# Antibody Fv design against a MADF domain-containing protein from Cacopsylla melanoneura

Target sequence: MEIHRESWRDPDQLVRLINEFKIRPILWDSTQENYFKNKKQRQTGLIEIASIFDTTIHDIDRRWRNLRTIYRRELKKVLEEGQNGRPVKVKWFPYPYMNAFLYRVCVKEQEQERGVQFLEDLVNVEIEVIHH

Starting Fv, with each chain numbered sequentially: VH: QVQLQESGPGLVEPSGTLSLTCAVSGGSLSRRYLWTWVRQTPGTGLEWIGEIASDGSTNYNPSLKSRVTISVDKSKNQFSLKLSSVIAADTAAYYCARFDFDDYYLDYWGQGTLVTVSS VL: DIQMTQSPSSLSASVGDRVSITCRASQNIYYNLNWYQQKPGKAPKLLINAQGELASGVPSRVSGSGSGTDFTLTISSLQSEDFATYYCQQDFDDPWTFGQGTKVEIK

Computed backbone of the complex, before any changes:
């Protein structure tokens, strides 16, 4: 049986989900000491969030993975187009909420993959939220 | 397309050190991934040896921890395995693999290399 | 260590058959189980990750179910390319451990 949560269409609920991850760095901050050794503590964090939203840990983890995948894709576009000096518009409304805490982690991944260092001013791109 | 390739001697004397290198191409060693060694024997099957993050932090199988060292060389885009004091039971196919820690799977494997410990 | 026990150790089946392979963990691993396929002389290949998602190129006739301690891999209509050895693997706690394998052979 697949658990389906129509509440994830509610922007306020999605922002609430993002904020619950934000306050639990063990779930996303690969720059912290022992991040890769805390597998059981990660599970505890997911259990806590699942309880808050009255759903399964599988559902919470799937939602987070989707958000992070989309964020990484949008960040890649921002970094590529920002290097060209053009303003970058991001239409995906969760981007500023994700970017508030994931930028420094995910930009380090991009720097390592490309062998470059991005300038700090690339973090101040224009973001346009478009509701569909 | 990320590719992993094992290399190293296929024959090791008892009490010697098994030494393998995994070259990574089509991608770089980033902090998102764990760089993993797994071995396989017909009798004992698949066994996780350990893993290393790009910052050098490691996790090892407790059964092997006293004999195993995994290291990373970011400048060569490689990671390596050393297993000391080898015995006949260490004869196995050795695989390197990439684990996506955020998404929880081993997505790329090397083709494997057989290492034989002469008895 | 978390022990992973597969059943059966081998099975014989014909093209078109539905086959199921079970995997039992010695303790609760929640959803943290991966399935791999291995053909002779090749590295294992991921089929289904711990999120229940099919790896790229894996056909929809392959599915996984279960949580806690009991998990099942199902192939709904066996094809010639599905004759292989299948392994489950937990990624909940170190050391990661694998089931002993299930060989699926032509009847």
């Amino acid at each position: 049986m697949e658990i389906h949560r129509e509440s994830w269409r509610d922007p306020d609920q999605l922002v609430r989900l993002i904020n619950e991850f934000k306050i639990r760095p063990i779930l996303w901050d690969s720059t912290q000491e022992n991040y890769f050794k805390n597998k059981k503590q990660r599970q505890t964090g997911l259990i806590e969030i699942a309880s808050i939203f009255d759903t399964t840990i599988h559902d919470i983890d799937r939602r987070w993975r989707n958000l992070r995948t989309i964020y990484r894709r949008e960040l890649k576009k921002v970094l590529e187009e920002g290097q060209n000096g053009r303003p970058v518009k991001v239409k995906w409304f969760p981007y500023p909420y994700m970017n508030a805490f994931l930028y420094r982690v995910c930009v380090k991944e991009q720097e390592q993959e490309r062998g470059v260092q991005f300038l700090e001013d690339l973090v101040n791109v224009e973001i346009e939220v478009i509701h569909h | 397309q990320v590719q992993l390739q094992e290399s190293g001697p296929g024959l090791v004397e008892p009490s010697g050190t098994l030494s393998l290198t995994c070259a990574v191409s089509g991608g770089s060693l980033s902090r998102r991934y764990l760089w993993t060694w797994v071995r396989q024997t017909p009798g004992t099957g698949l066994e996780w040896i350990g893993e290393i993050a790009s910052d050098g932090s490691t996790n090892y199988n407790p059964s092997l921890k006293s004999r195993v060292t995994i290291s990373v060389d970011k400048s060569k885009n490689q990671f390596s395995l050393k297993l000391s004091s080898v015995i006949a039971a260490d004869t196995a196919a050795y695989y390197c693999a990439r684990f996506d820690f955020d998404d929880y799977y081993l997505d790329y494997w090397g083709q494997g290399t057989l290492v034989t410990v002469s008895s | 260590d978390i022990q992973m026990t597969q059943s059966p150790s081998s099975l014989s089946a014909s093209v078109g058959d539905r086959v199921s392979i079970t995997c039992r963990a010695s303790q609760n691993i929640y959803y943290n189980l991966n399935w791999y396929q291995q053909k002779p002389g090749k590295a294992p290949k991921l089929l289904i990750n711990a999120q229940g998602e099919l790896a790229s190129g894996v056909p929809s006739r392959v599915s996984g179910s279960g949580s806690g301690t009991d998990f099942t891999l199902t192939i709904s209509s066996l094809q010639s390319e599905d004759f292989a050895t299948y392994y489950c693997q937990q990624d909940f706690d170190d050391p990661w451990t694998f089931g002993q394998g299930t060989k699926v052979e032509i009847k």

Every structure and change in binding here comes from computation, not measurement.

## 1. VH Ser30

Q: VH Ser30 only grazes target Glu109, Gln112 and Glu113. Before I order p.Ser30Leu, is it predicted to hurt binding?

A: No, it is essentially neutral. Leucine packs against target Glu113, but hydrogen bonds from VH Arg31 to target Gln112 and VH Asn59 to target Phe36 disappear, perhaps cancelling the gain. The starting design remains the current lead.

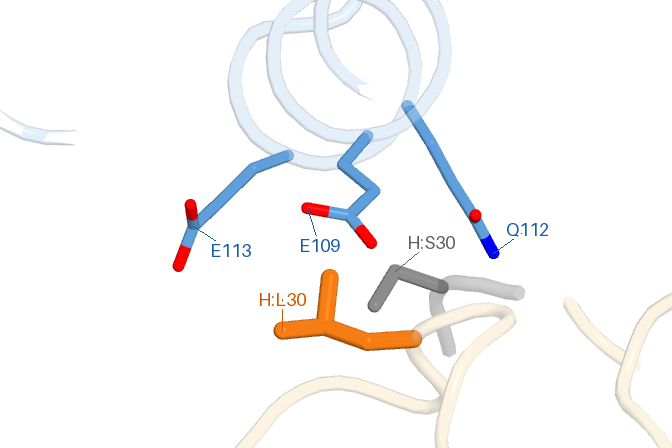
VH p.Ser30Leu, with the old side chain gray, the new one orange, and target Glu109, Gln112 and Glu113 blue. The close-ups each come from a single predicted structure, whose polar contacts are dashed; only those that persist from model to model count as bonds in the text.

## 2. VL Trp96

Q: VL Trp96 rests against target Lys39. Could p.Trp96Tyr boost predicted affinity?

A: No, binding likely stays level. Tyrosine keeps the packing and hydrogen-bonds to that lysine, but VL Asp94 loses its salt bridge there. One polar contact may simply replace another. The mutation is not kept.

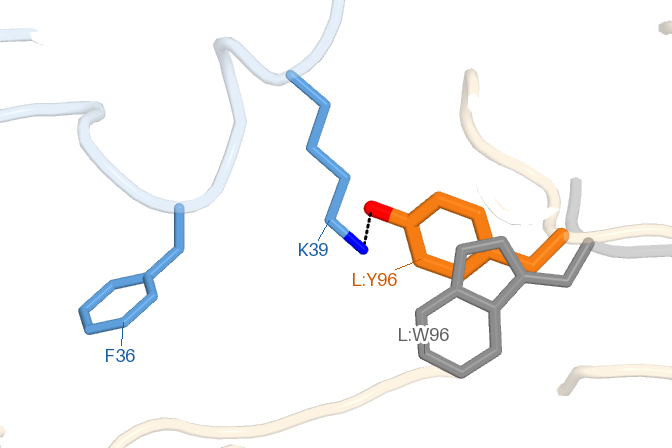
VL p.Trp96Tyr beside target Phe36 and Lys39.

## 3. VL Gln51

Q: VL Gln51 hydrogen-bonds to target His58 and Asp61 and packs against Arg65. Is my colleague right that p.Gln51Ser lowers predicted binding?

A: No, computed binding is comparable, and the current lead stands. Serine makes no lasting contact, but new hydrogen bonds, from VH Thr58 to target Lys37 and VL Glu53 to target His58, may compensate.

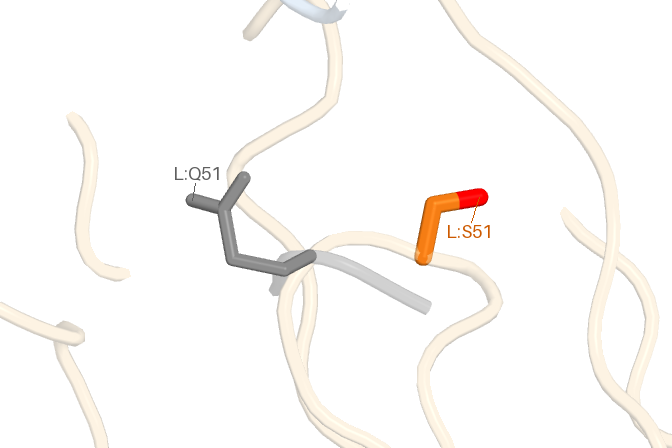
VL p.Gln51Ser, with the old binder laid onto the new pose and no target residue near enough to draw.

## 4. VL Gln51

Q: Could p.Gln51Leu, replacing the same contacts with target His58, Asp61 and Arg65, give a tighter modelled hold?

A: No, the predicted hold stays similar. Leucine packs against these residues and keeps the backbone hydrogen bond to target His58, while VH Asp103 loses its salt bridge to target Arg68. The glutamine stays, though its amide appears dispensable.

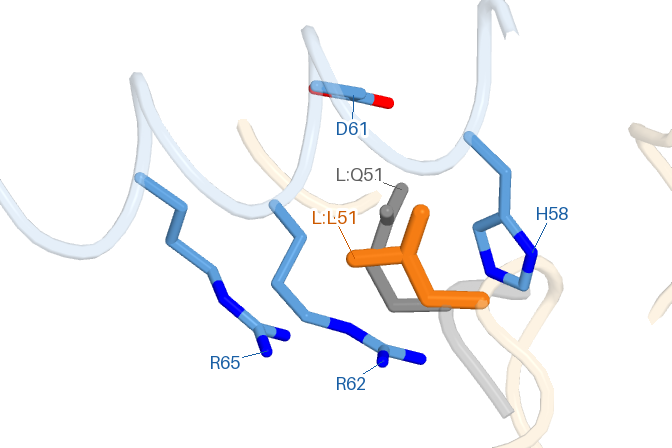
VL p.Gln51Leu among target His58, Asp61, Arg62 and Arg65.

## 5. VH Asn59 and Asp102

Q: VH Asn59 hydrogen-bonds to the backbone of target Phe36 and touches Lys37. VH Asp102 hydrogen-bonds to target Tyr35 and forms salt bridges with Arg68 and Arg72. Does p.Asn59Asp/p.Asp102Met outperform the current lead in predicted binding?

A: No, it underperforms by a wide margin and is dropped. No reliable pose emerges. Removing a negative charge from between arginines is a plausible cause, but the mutations cannot be judged separately.

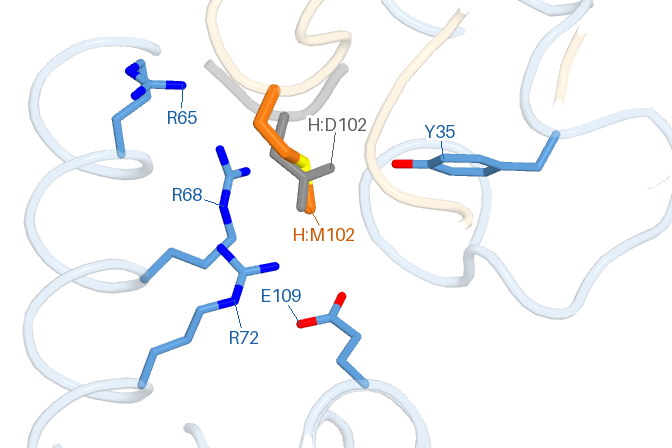
VH p.Asp102Met with target Tyr35, Arg65, Arg68, Arg72 and Glu109.

## 6. VH Leu29

Q: VH Leu29, in CDR-H1, hardly reaches target Gln112. Before p.Leu29Val goes on the order sheet, does it hurt computed binding?

A: Yes, predicted binding suffers, and the candidate is set aside. Its pose is uncertain, and so faint a contact does not explain the loss. The longer side chain may support the loop's shape.

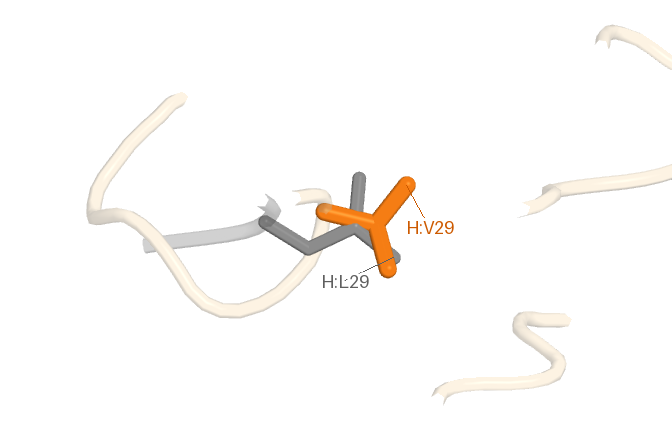
VH p.Leu29Val laid onto the earlier design's pose, with no target residue within drawing range.

## 7. VH Ser30 and Arg31

Q: VH Ser30 skims target Glu109, Gln112 and Glu113. VH Arg31 packs against target Lys108, and its backbone hydrogen-bonds to target Gln112. Could p.Ser30Val/p.Arg31Ile boost predicted affinity?

A: Yes, it likely boosts binding, and it becomes the current lead. Valine packs against target Glu109 and Glu113. Isoleucine keeps the backbone bond and touches target Ser30, Phe36 and Gln112. Compact nonpolar side chains may fit this surface better, and removing a positive charge near target Lys108 could help. This candidate cannot divide the credit.

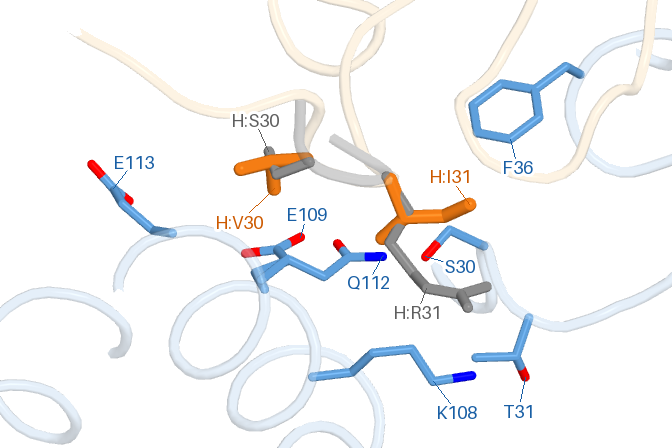
VH p.Ser30Val/p.Arg31Ile with target residues including Ser30, Phe36, Lys108, Glu109, Gln112 and Glu113.

## 8. VH Leu34 and VL Phe92

Q: VH Leu34 packs against target Phe36, and VL Phe92 against target Gln43. My colleague expects VH p.Leu34Trp/VL p.Phe92Thr to bind more poorly than the current lead. Do the predictions agree?

A: Yes, predicted binding falls sharply, and neither mutation is kept. No dependable pose is found. Tryptophan might crowd target Phe36, or threonine might leave too little packing surface.

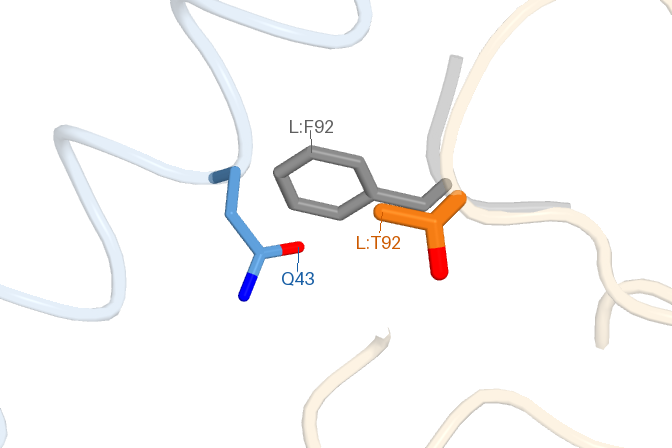
VL p.Phe92Thr beside target Gln43.

## 9. VH Leu29 and VL Glu53

Q: VH Leu29 brushes target Gln112, while VL Glu53 forms a salt bridge with target Arg65. Could VH p.Leu29Phe/VL p.Glu53Gly tighten the modelled hold?

A: No, the predicted hold is much the same, so the current lead stays. Phenylalanine also just brushes the target, and glycine makes no stable contact. The salt bridge seems expendable in this pairing, and VH position 29 may tolerate added bulk better than shortening.

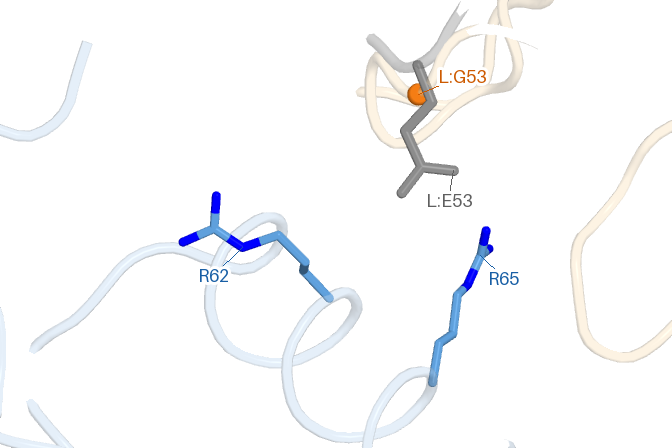
VL p.Glu53Gly near target Arg62 and Arg65.

## 10. VH Val30 and VL Ala50

Q: VH Val30 packs against target Glu109 and Glu113, and VL Ala50 lightly touches target His58. Does VH p.Val30Lys/VL p.Ala50Ile outperform the current lead in computed binding?

A: No, it falls far short and is discarded. Although lysine complements glutamate in charge, the complex cannot be modelled with confidence. Lost valine packing or crowding by isoleucine could be responsible.

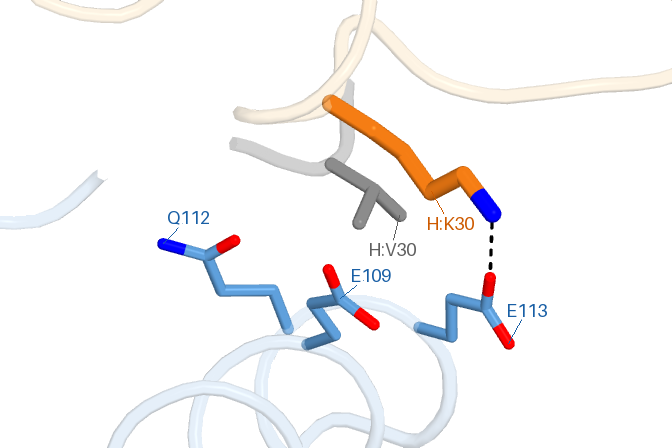
VH p.Val30Lys facing target Glu109, Gln112 and Glu113.

## 11. VH Ser28 and VL Tyr31

Q: VH Ser28 hydrogen-bonds to the backbone of target Gln112 and Glu113. VL Tyr31 packs against target Ile57, His58 and Asp61, hydrogen-bonding to the last. Before I order VH p.Ser28Ala/VL p.Tyr31Phe, does it hurt predicted binding?

A: No, it is actually predicted to help, and it becomes the current lead. Alanine makes only slight contact, while phenylalanine keeps the ring's packing. VH Asn59 gains packing on target Lys37, and VL Gln51 on target His58. The lost hydrogen bonds may not have repaid the cost of taking their hydroxyls out of water, though neither mutation is tested alone.

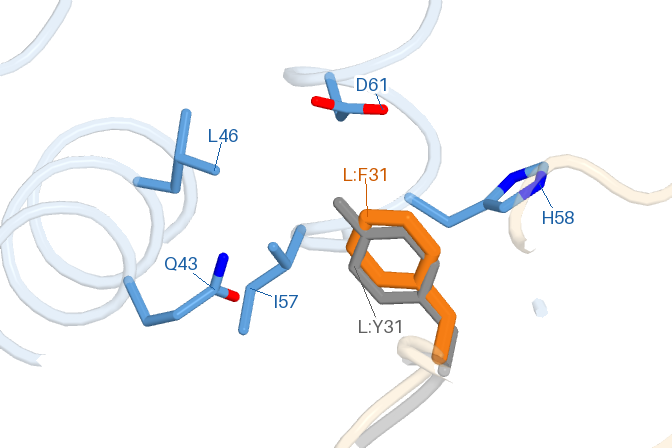
VL p.Tyr31Phe with target Gln43, Leu46, Ile57, His58 and Asp61.

## 12. VL Phe92

Q: VL Phe92 now lies against target Lys40 and Gln43. Could p.Phe92Tyr raise predicted affinity?

A: No, binding likely stays level, and phenylalanine is retained. Tyrosine packs against the same residues without adding a hydrogen bond, suggesting that the ring does the work.

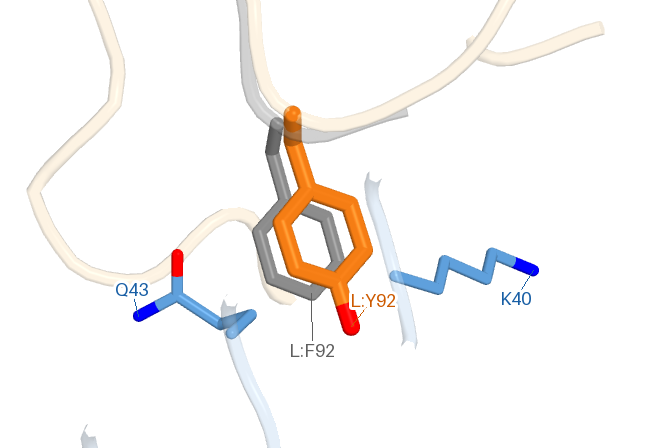
VL p.Phe92Tyr against target Lys40 and Gln43.

## 13. VH Val30 and Ser54

Q: VH Val30 rests on target Glu109 and Glu113, and VH Ser54 grazes target Gln112. Is it true, as my colleague thinks, that p.Val30Ser/p.Ser54Tyr has poorer predicted binding than the current lead?

A: Yes, computed binding is weaker, so the pair is dropped. Serine touches target Gln112 and Glu113, and tyrosine packs against Gln112. VH Ile31 trades target Phe36 for Lys108 and Glu109, which may be a poorer setting for a nonpolar side chain. Either mutation could contribute.

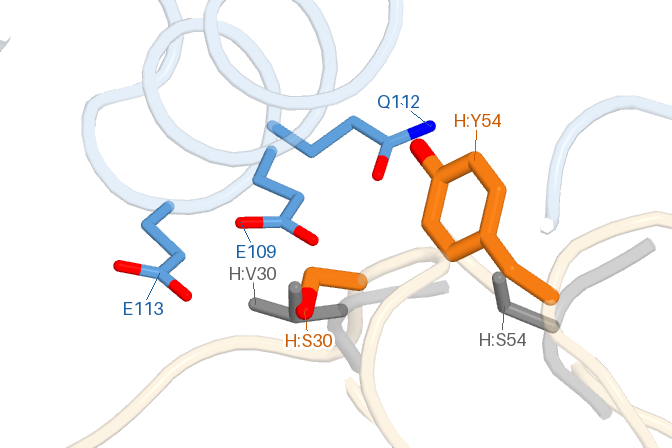
VH p.Val30Ser/p.Ser54Tyr with target Glu109, Gln112 and Glu113.

## 14. VL Trp96

Q: VL Trp96 packs against target Lys39. Could p.Trp96Leu give a tighter predicted hold?

A: Yes, the modelled hold tightens, and this becomes the current lead. Leucine still packs against the lysine, and VH Phe99 now joins it. Since tyrosine made little difference, a smaller, nonaromatic side chain may be what lets both chains close around the lysine's hydrocarbon stem.

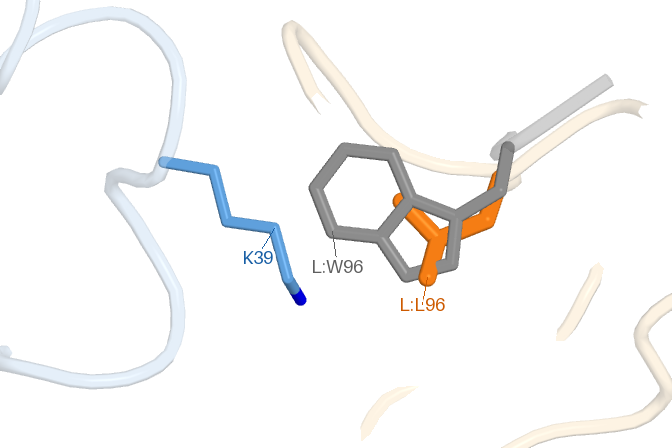
VL p.Trp96Leu beside target Lys39.

## 15. VL Phe31 and Asn32

Q: VL Phe31 covers target Ile57, His58 and Asp61, and VL Asn32 hydrogen-bonds to target Gln43. Does p.Phe31Tyr/p.Asn32Leu outperform the current lead in modelled binding?

A: No, it does much worse, yields no trustworthy pose and is not kept. Leucine's side chain cannot make asparagine's hydrogen bond, which may matter, but the restored tyrosine hydroxyl could also contribute.

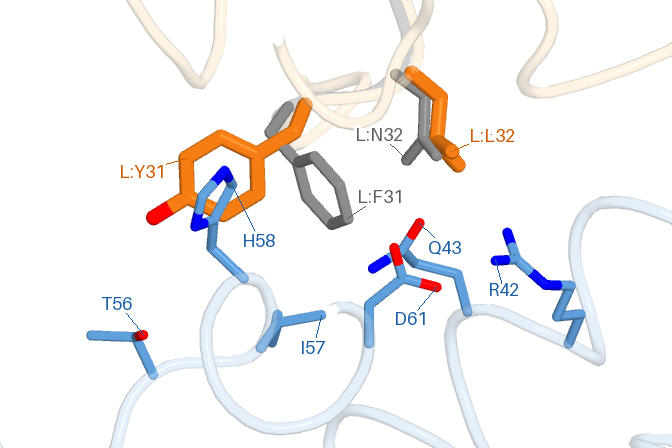
VL p.Phe31Tyr/p.Asn32Leu laid onto the earlier design's pose, with target Arg42, Gln43, Thr56, Ile57, His58 and Asp61.

## 16. VH Val30 and VL Phe31

Q: VH Val30 contacts target Glu109 and Glu113, and VL Phe31 contacts target Ile57, His58 and Asp61. Would ordering VH p.Val30Ser/VL p.Phe31Tyr cost me predicted binding?

A: Yes, computed binding suffers badly, and the current lead stands. Tyrosine regains its hydrogen bond to target Asp61, but serine scarcely touches the target. Hydrogen bonds from VH Ser54 to target Gln112 and VL Gln51 to the target His58 backbone vanish. Looser packing may be responsible, though this pair cannot show which reversion matters.

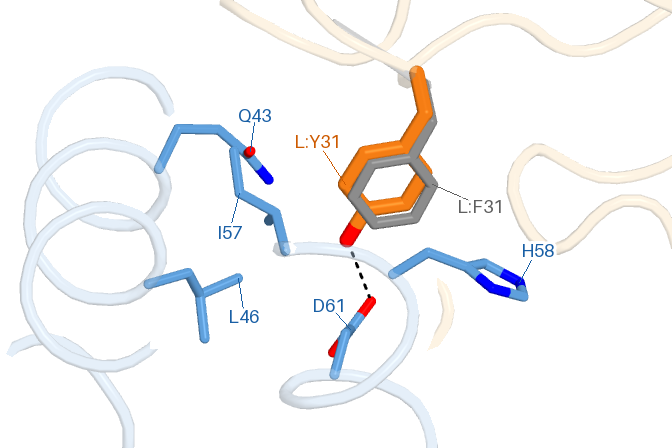
VL p.Phe31Tyr among target Gln43, Leu46, Ile57, His58 and Asp61.

## 17. VH Val30

Q: Could VH p.Val30Ser alone, replacing the valine that packs against target Glu109 and Glu113, boost predicted affinity?

A: No, it likely reduces binding greatly, so valine stays. Serine makes only glancing contact, VH Ile31 again leaves target Phe36 for Lys108 and Glu109, and VH Ser54 and Asn59 lose hydrogen bonds to the target. Valine probably helps seat CDR-H1. This reversion could account for candidate 16's loss without any effect from the tyrosine.

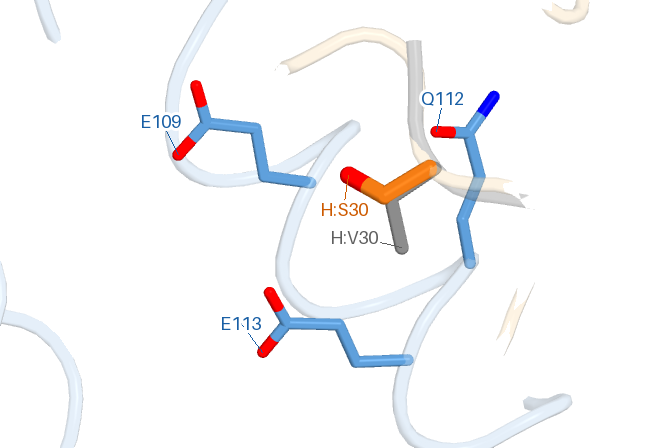
VH p.Val30Ser near target Glu109, Gln112 and Glu113.

## What this target wants from a binder

The best design is candidate 14, carrying VH p.Ser28Ala/p.Ser30Val/p.Arg31Ile and VL p.Tyr31Phe/p.Trp96Leu. It has a confidently modelled interface and far better predicted binding than the starting Fv.

Final sequences: VH: QVQLQESGPGLVEPSGTLSLTCAVSGGALVIRYLWTWVRQTPGTGLEWIGEIASDGSTNYNPSLKSRVTISVDKSKNQFSLKLSSVIAADTAAYYCARFDFDDYYLDYWGQGTLVTVSS VL: DIQMTQSPSSLSASVGDRVSITCRASQNIYFNLNWYQQKPGKAPKLLINAQGELASGVPSRVSGSGSGTDFTLTISSLQSEDFATYYCQQDFDDPLTFGQGTKVEIK

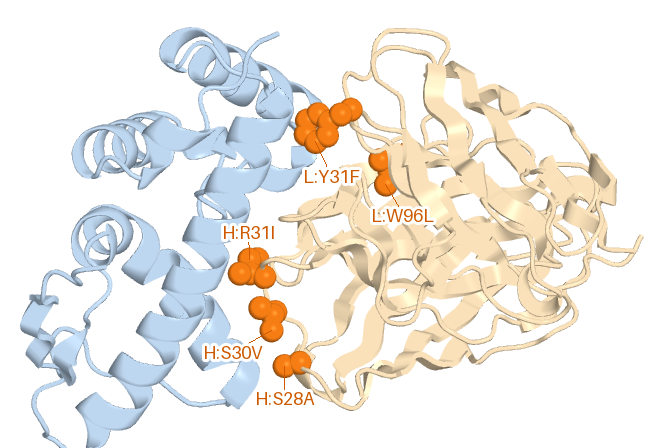
The final complex, with the target pale blue, the binder pale orange, and side chains that differ from the start as orange spheres.

The predictions favor compact nonpolar side chains at key contacts, even against charged residues. The best evidence is for VH Val30 against target Glu109 and Glu113, and VL Leu96 against target Lys39. VH Ala28, VH Ile31 and VL Phe31 belong to favorable pairs, but their separate contributions are unknown.

The modelled interface also uses VH Leu34, Ile31 and Phe101 around target Phe36, and aromatic rings at VL 30 and 31 against target Ile57 and at VL 92 against target Lys40 and Gln43. Acidic side chains meet the basic patches: VH Asp102 and Asp103 face target Arg65, Arg68 and Arg72, while VH Glu51, VL Asp93 and VL Asp94 face target Lys39 and Lys40. Most of these contacts are not tested individually. VL 51 appears tolerant, as may VL 53.

The predictions argue against serine at VH 30 in the improved design and valine at VH 29. More tentatively, because the evidence comes from paired mutations, they favor keeping the charge at VH 102, the amide at VL 32 and the ring at VL 92, and avoiding lysine at VH 30 or extra bulk at VH 34 and VL 50.